Substitutions in a minibinder against a Patescibacteria response regulator

The surface covered by the binder comprised one helix of the target, bearing exposed hydrophobic side chains and an arginine, and the neighbouring loops, which held a cluster of acidic residues and several other polar groups. The target was a two-component system response regulator from the Patescibacteria group, and the sequence used may represent a single domain.

Target sequence: MYKKKILLAEDNQFILRSFKHLLSEQGYEVDTVCDGALVVSIVKEFQPDVLVLDLILPNINGFDILKELRSSKEFDTLPIIVATSLGQNEDKEIVMNLGATDYIIKSQITGKDLVDKITKVLE

Starting binder sequence: QPLSDYSPDRIRQARETAKIMFLLMNGRPPSPETGERFARFLLPLSPKELEAFEDRILDEKFNQ

Here is the predicted structure of the unmutated complex.
């Protein structure tokens, strides 16, 4: 039975460690990337079923990564959940218009909420 | 130490870590004041001290 694959694009080590642990406990195969310049190549190599994408990443930011992925027909349907720590100040409308599947604020959601979001986009 | 001793990116990372650690430990986000106080606690930690603190929180939450 294939595990669903999740890629976490995040440069905060504690967040990577906690999200990876949580999602791995749910039976997902989880990989991580912290360098924005590597995200697209790792998406191609790992072939995730869901990308969880932070907007603030070194080298190439999440807005530009989202634009690049959605400029390709190969990734038209890849579920992309944008995740950020900046609650009221993030441009949710902008990322949804760029093709994000969903938008979360990392500091305001529980582990159950994260799992529920990922389950929903995989249905 | 005063915040001016740290880069903006280090301060951002510490504030983010503090919010997520607090949420994990308490099941709710911190107040802005509590979050800032916790971030200021994290900022002076060496990389090894921070990793050890992270290990303890993750062990207590997920492995206990």
């Amino acid at each position: 039975m294939y595990k669903k694959k999740i890629l976490l694009a995040e440069d905060n080590q504690f967040i990577l460690r906690s999200f990876k642990h949580l999602l791995s406990e749910q039976g997902y195969e989880v990989d991580t990337v912290c360098d924005g310049a590597l995200v697209v190549s790792i998406v191609k190599e790992f072939q995730p079923d869901v990308l969880v994408l932070d907007l603030i990443l070194p080298n190439i930011n999440g807005f530009d990564i989202l634009k690049e992925l959605r400029s390709s027909k190969e990734f038209d349907t890849l579920p992309i959940i944008v995740a950020t720590s900046l609650g009221q100040n993030e441009d949710k409308e902008i990322v949804m218009n760029l093709g994000a599947t969903d938008y979360i604020i990392k500091s305001q959601i529980t582990g159950k909420d994260l799992v529920d979001k990922i389950t929903k986009v995989l249905e | 130490q005063p915040l001016s001793d740290y880069s903006p990116d280090r301060i951002r990372q510490a504030r983010e870590t503090a919010k997520i650690m607090f949420l994990l430990m308490n099941g709710r986000p911190p107040s802005p004041e509590t979050g800032e106080r916790f971030a200021r606690f994290l900022l002076p930690l060496s990389p090894k001290e921070l990793e050890a603190f992270e290990d303890r929180i993750l062990d207590e939450k997920f492995n206990q």

The 64-residue minibinder met this surface with two helices. Helix 1 ran from target Asp11 and Asn12 past Phe14 and Ile15 towards Ser107, while helix 3 lay along target Phe14, Arg17, Ser18 and His21. All structures and binding effects described here were computed, and they would need confirmation by experiment. Each trial modified the best design so far, called the incumbent, and was compared with it. Substitutions always refer to the binder.

Trial 1. Leu24→Val shortened a helix 1 side chain that rested against target Phe14. Predicted affinity was lower, and the starting design remained the incumbent. Valine still touched Phe14, but binder Gln13 lost its backbone hydrogen bond to target Asn12, and binder Asp9 no longer lay near target Asp11. The β-branched residue may have altered how the helix sat on the surface.

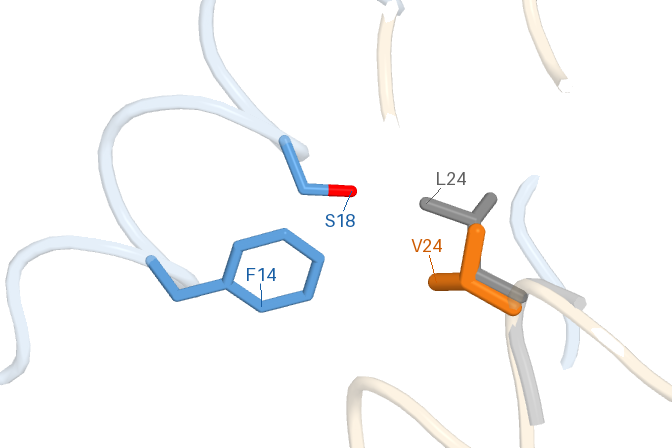
Leu24→Val, with the old side chain in gray, the new one in orange, and target Phe14 and Ser18 in blue. Throughout, dashed lines are the polar contacts of just the one model drawn; the text follows the consensus of the predictions, so the two can differ.

Trial 2. Thr17→Glu replaced a helix 1 residue that hydrogen-bonded to target Asn12 and lay against Phe14. The substitution was expected to reduce affinity greatly and was discarded. No reliable bound arrangement emerged. A long, charged side chain was probably hard to accommodate where the compact threonine had served both a polar and an aromatic neighbour.

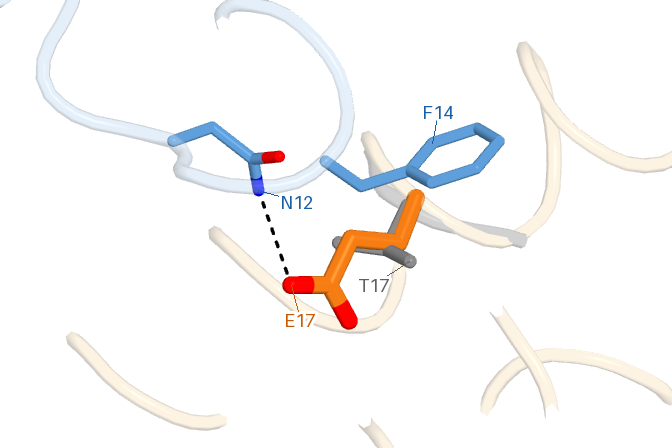
Thr17→Glu beside target Asn12 and Phe14.

Trial 3. Leu24→Gln put an amide in place of the leucine adjoining target Phe14. This was expected to hurt binding, so leucine stayed. Glutamine kept the contact with the ring and added a hydrogen bond to target Ser18. That bond apparently did not repay the cost of desolvating a polar group and giving up hydrophobic surface.

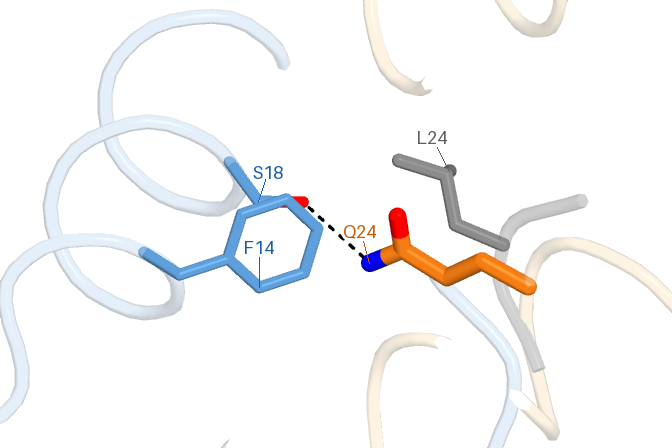
Leu24→Gln with target Phe14 and Ser18.

Trial 4. Phe62→Gln exchanged the aromatic ring near the end of helix 3, which leaned on target His21, for a polar chain. The variant had lower predicted affinity and was set aside. Glutamine still reached His21, while binder Gln13 lost its packing against target Asn12. A flexible amide plausibly covered the histidine less well than a broad, rigid ring.

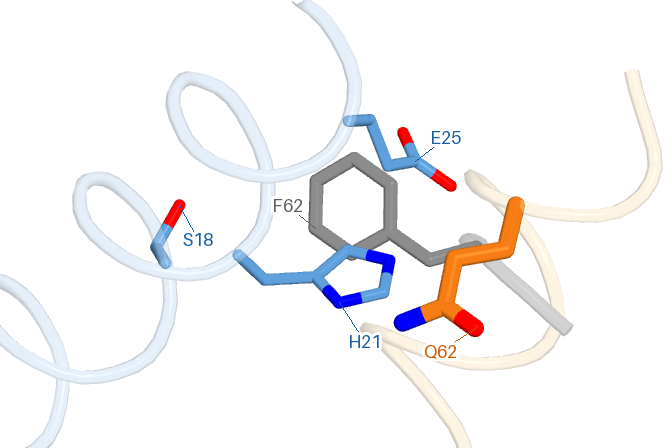
Phe62→Gln near target Ser18, His21 and Glu25.

Trial 5. Glu16→Trp and Thr17→Asp were made together in helix 1. Glu16 had formed a salt bridge with target Lys106, hydrogen-bonded to Ser85 and touched Ile15, although it lay near the target's acidic Glu10, Asp11 and Asp54. Thr17 had engaged target Asn12 and Phe14. Predicted affinity was much lower, and neither substitution was kept. The complex could not be modelled with confidence. Either a bulky indole in a polar site or a carboxylate beside Phe14 could have been responsible.

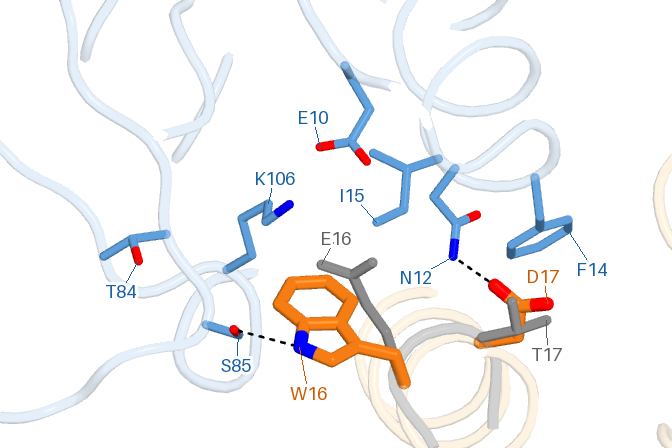
Glu16→Trp and Thr17→Asp among target residues including Asn12, Phe14, Ser85 and Lys106.

Trial 6. Glu16→Val was combined with Glu51→Gln. The former glutamate was the partner of target Lys106 and Ser85, whereas the latter, in helix 3, only grazed target Arg17. The pair was expected to reduce affinity and was dropped. The binder's placement was too uncertain to assign contacts. Valine's inability to form the polar bonds of Glu16 offered one explanation, but the two substitutions were not separated.

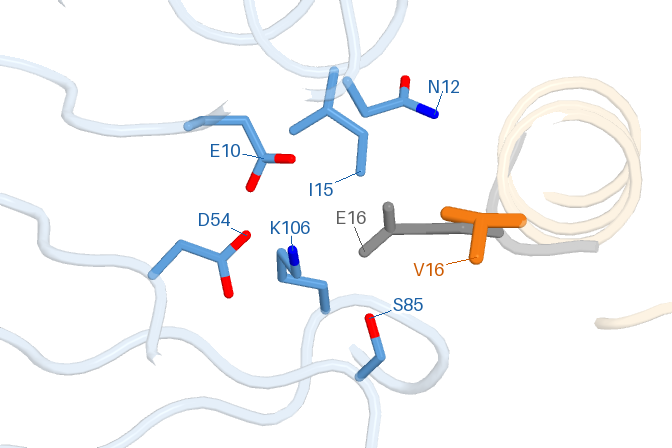
Glu16→Val with target Glu10, Asn12, Ile15, Asp54, Ser85 and Lys106.

Trial 7. Asp9→Glu and Arg10→Gln altered the beginning of helix 1, where Asp9 lay near the similarly charged target Asp11 and Arg10 made no persistent contact. Predicted affinity was essentially unchanged, and the incumbent stood. Glu9 remained close to Asp11, and Gln10 stayed out of the interface. Exchanging one acid for another presumably left any repulsion as it was.

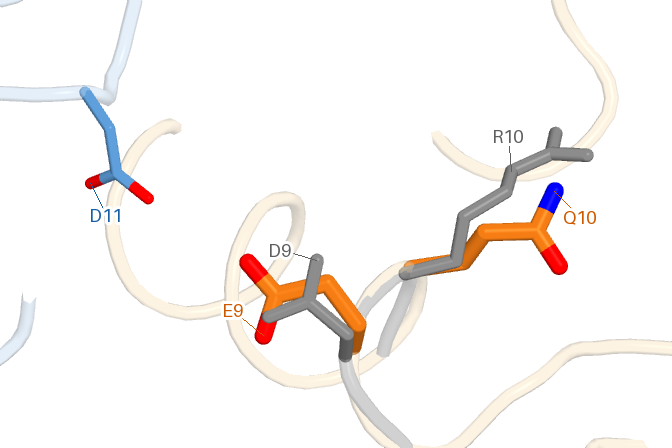
Asp9→Glu and Arg10→Gln, shown with target Asp11.

Trial 8. Leu58→Asp introduced a charge at a helix 3 position nestled against target Phe14, Arg17 and Ser18. It was expected to hurt binding severely and was rejected. The model gave no dependable geometry for the complex. Although an arginine was nearby, the site probably required nonpolar bulk against the phenyl ring and the arginine's aliphatic stem, which a short carboxylate could not supply.

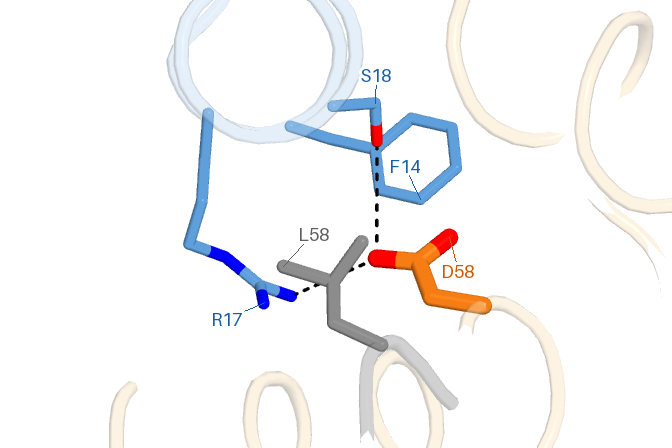
Leu58→Asp alongside target Phe14, Arg17 and Ser18.

Trial 9. Ile20→Ala trimmed a central helix 1 residue that touched target Phe14, Ile15, Lys106 and Ser107. Predicted affinity was much higher, and this variant became the incumbent. Alanine retained the contacts with Phe14 and Ile15 but no longer reached Lys106 or Ser107. The contacts alone did not explain the gain. Isoleucine may have crowded the target loop, and alanine's strong preference for helices may also have contributed.

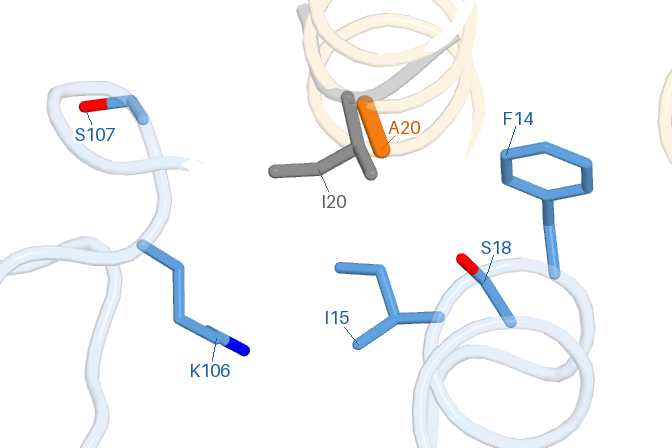
Ile20→Ala with target Phe14, Ile15, Ser18, Lys106 and Ser107.

Trial 10. Glu16→Asp and Lys19→Glu were introduced into helix 1 of the Ala20 design. There, Glu16 touched target Asn12 and Ile15 and bonded to Ser85 and Lys106 beside the acidic cluster, while Lys19 only brushed target Ser107. Little effect on affinity was expected, and the pair was not adopted. Asp16 kept just the Ser85 hydrogen bond, and Glu19 remained marginal. Withdrawal from the target's acids may have offset the lost salt bridge and packing.

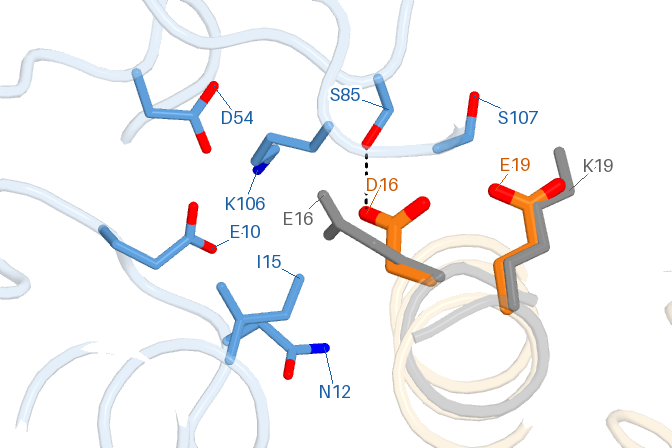
Glu16→Asp and Lys19→Glu amid target residues including Glu10, Asp54, Ser85, Lys106 and Ser107.

Trial 11. Lys19→Glu was paired with Met21→Gln, also in helix 1. The lysine skimmed target Ser107, and the methionine lay against target Phe14. Together they were expected to reduce affinity sharply, so the incumbent was retained. Both contacts persisted, although binder Glu16 lost its packing against target Asn12. Because Lys19→Glu had been tolerated in trial 10, added polarity beside Phe14 was the likelier cause, though Met21→Gln was not tested alone.

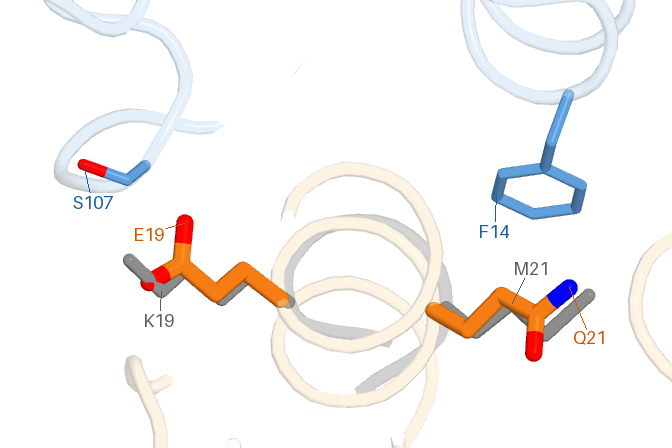
Met21→Gln and Lys19→Glu with target Phe14 and Ser107.

Trial 12. Leu24→Val was tested in the Ala20 background, in which the leucine still contacted target Phe14. Predicted affinity was again lower, and leucine was kept. Valine maintained the contact, and no losses appeared elsewhere, so the more distant changes of trial 1 could not be the general explanation. A poorer fit to the ring or valine's weaker helix propensity would suit both results.

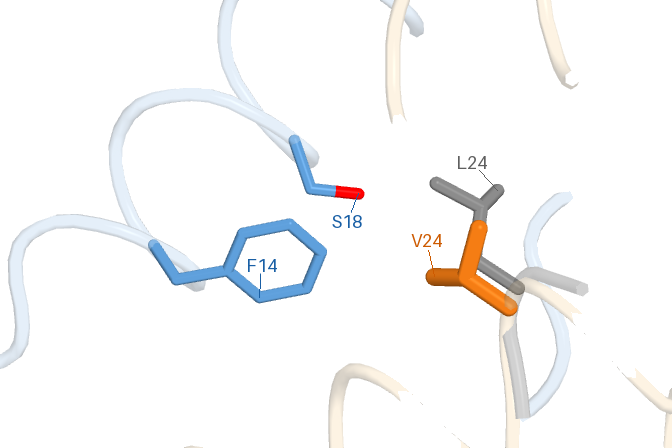
Leu24→Val next to target Phe14 and Ser18.

Trial 13. Leu23→Ile moved the branch point of a helix 1 side chain that had only glancing contact with target Lys106, Ser107, Ile109 and Thr110. The substitution was expected to enhance affinity and was carried forward with Ala20. Isoleucine settled against Ser107 and Thr110, while binder Glu16 ceased to pack against target Asn12. The new shape seemed to match this loop more closely without any increase in size.

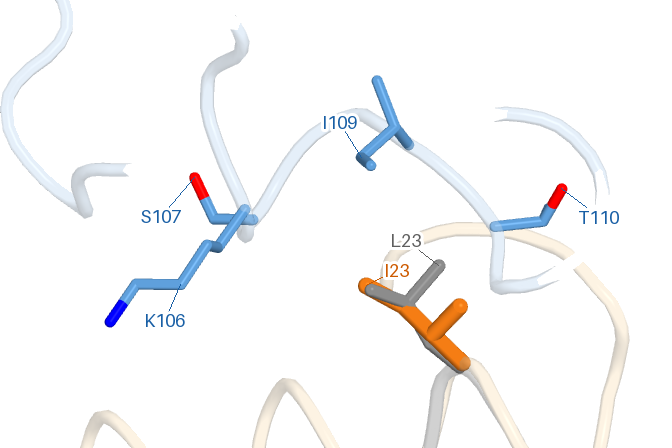
Leu23→Ile and target Lys106, Ser107, Ile109 and Thr110.

Trial 14. Glu51→Arg reversed the charge of a helix 3 residue at the fringe of target Arg17. Predicted affinity stayed about the same, and glutamate was retained. The new arginine lay against Arg17, bringing positive charges together. Added packing and repulsion may have cancelled, or this peripheral position may simply have mattered little.

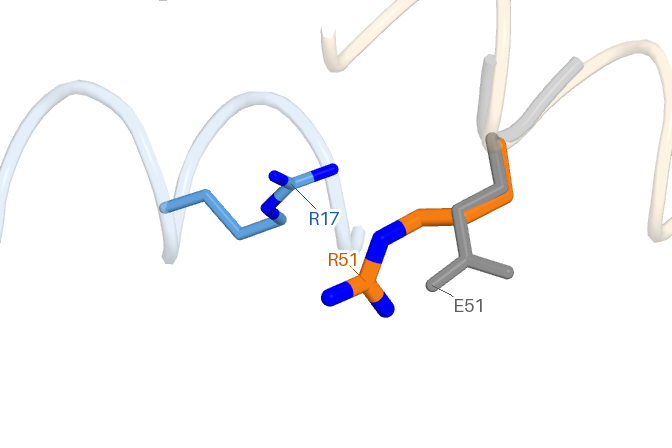
Glu51→Arg with target Arg17.

Trial 15. Gln13→Asn shortened a helix 1 amide that hydrogen-bonded to target Asp11 and Asn12, with additional packing and a backbone hydrogen bond at Asn12. It was expected neither to help nor to hurt appreciably and was not taken forward. Asparagine kept only a hydrogen bond to Asn12. Binder Arg12 lost its salt bridge to target Asp11, but binder Asp9 also left the vicinity of that acid, so reduced repulsion may have balanced the losses.

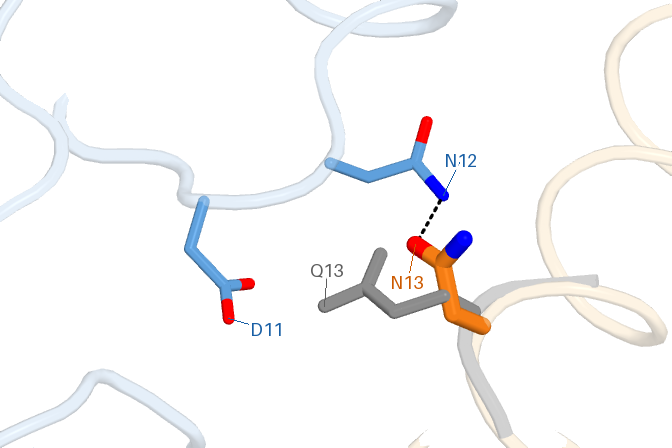
Gln13→Asn beside target Asp11 and Asn12.

Trial 16. Glu51→Leu and Asp55→Val made two acidic positions in helix 3 hydrophobic. Glu51 had scarcely reached target Arg17, whereas Asp55 had formed a salt bridge with it. Predicted affinity was far lower, and both acids were kept. Leu51 remained peripheral, Val55 made no lasting contact, and binder Leu24 lost its contact with target Phe14. The missing salt bridge and disturbed packing were plausible causes, although neither substitution was examined separately.

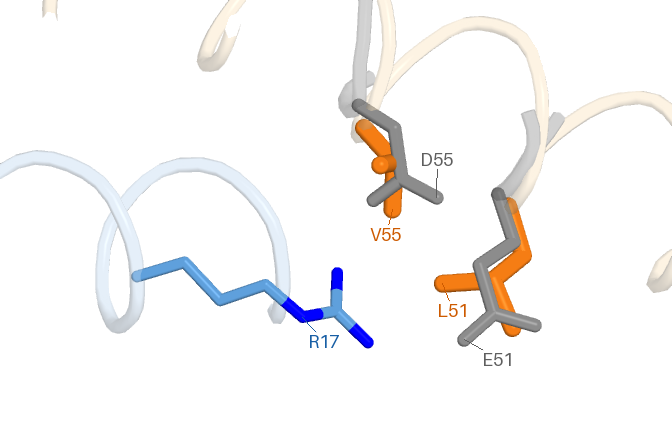
Glu51→Leu and Asp55→Val, shown with target Arg17.

Trial 17. Pro30→Ala changed a loop residue with no consistent target contact, and Glu54→Met replaced a helix 3 residue that lay against target Phe14 and formed a salt bridge with Arg17. The combination was expected to help binding and became the incumbent. Met54 kept the Phe14 contact without the salt bridge, and Ala30 stayed clear of the target. New packing appeared between binder Lys19 and target Ser107, binder Ile23 and target Ile109, and binder Phe62 and target Ser18. Methionine may have been a better neighbour for the ring, or the altered loop may have let the helices settle differently.

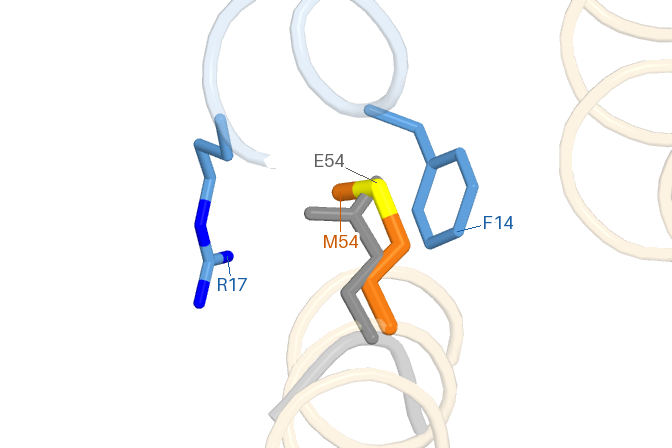
Glu54→Met with target Phe14 and Arg17.

The best design overall was that of trial 17, which carried Ile20→Ala, Leu23→Ile, Pro30→Ala and Glu54→Met. Its predicted affinity was much higher than that of the starting design, and its interface was modelled with confidence.

Final binder sequence: QPLSDYSPDRIRQARETAKAMFILMNGRPASPETGERFARFLLPLSPKELEAFMDRILDEKFNQ

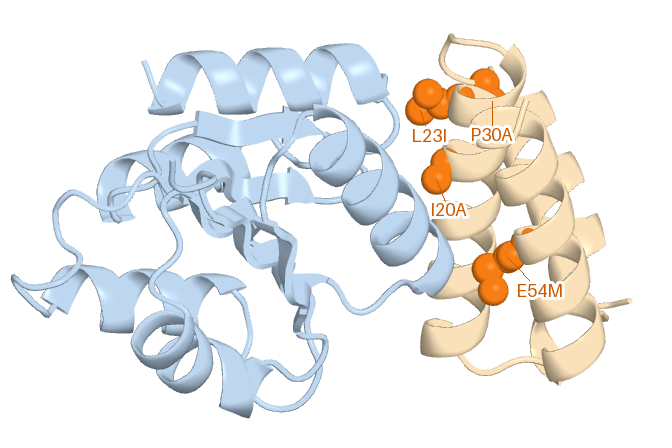
The whole final complex, with the target in pale blue, the binder in pale orange, and side chains that differ from the start as orange spheres.

Taken together, the predictions favored a largely nonpolar enclosure for target Phe14, formed by binder Thr17, Ala20, Met21, Leu24, Met54, Ile57 and Leu58. Shape mattered within and around this patch: small alanine was strongly preferred to isoleucine at position 20, leucine to valine at 24, and isoleucine to leucine at 23, facing the target's Ser107 loop. At position 62, an aromatic ring suited target His21 better than an amide. Methionine at 54 was supported only in combination with Ala30, and Ile57 was not varied.

Among the binder's polar positions, the predictions favored keeping threonine at 17 for target Asn12. On the less direct evidence of paired substitutions, they also favored an acid at 16 able to reach target Ser85 and aspartate at 55 opposite target Arg17. Positions 9, 10 and 13 tolerated the substitutions tried, and position 51 accepted a charge reversal. The designs to avoid, by these estimates, were those that replaced the acids at 16 or 55 with hydrophobic residues, or that placed a carboxylate at 17 or 58 or an amide at 21 or 24 beside target Phe14, even where a new hydrogen bond formed.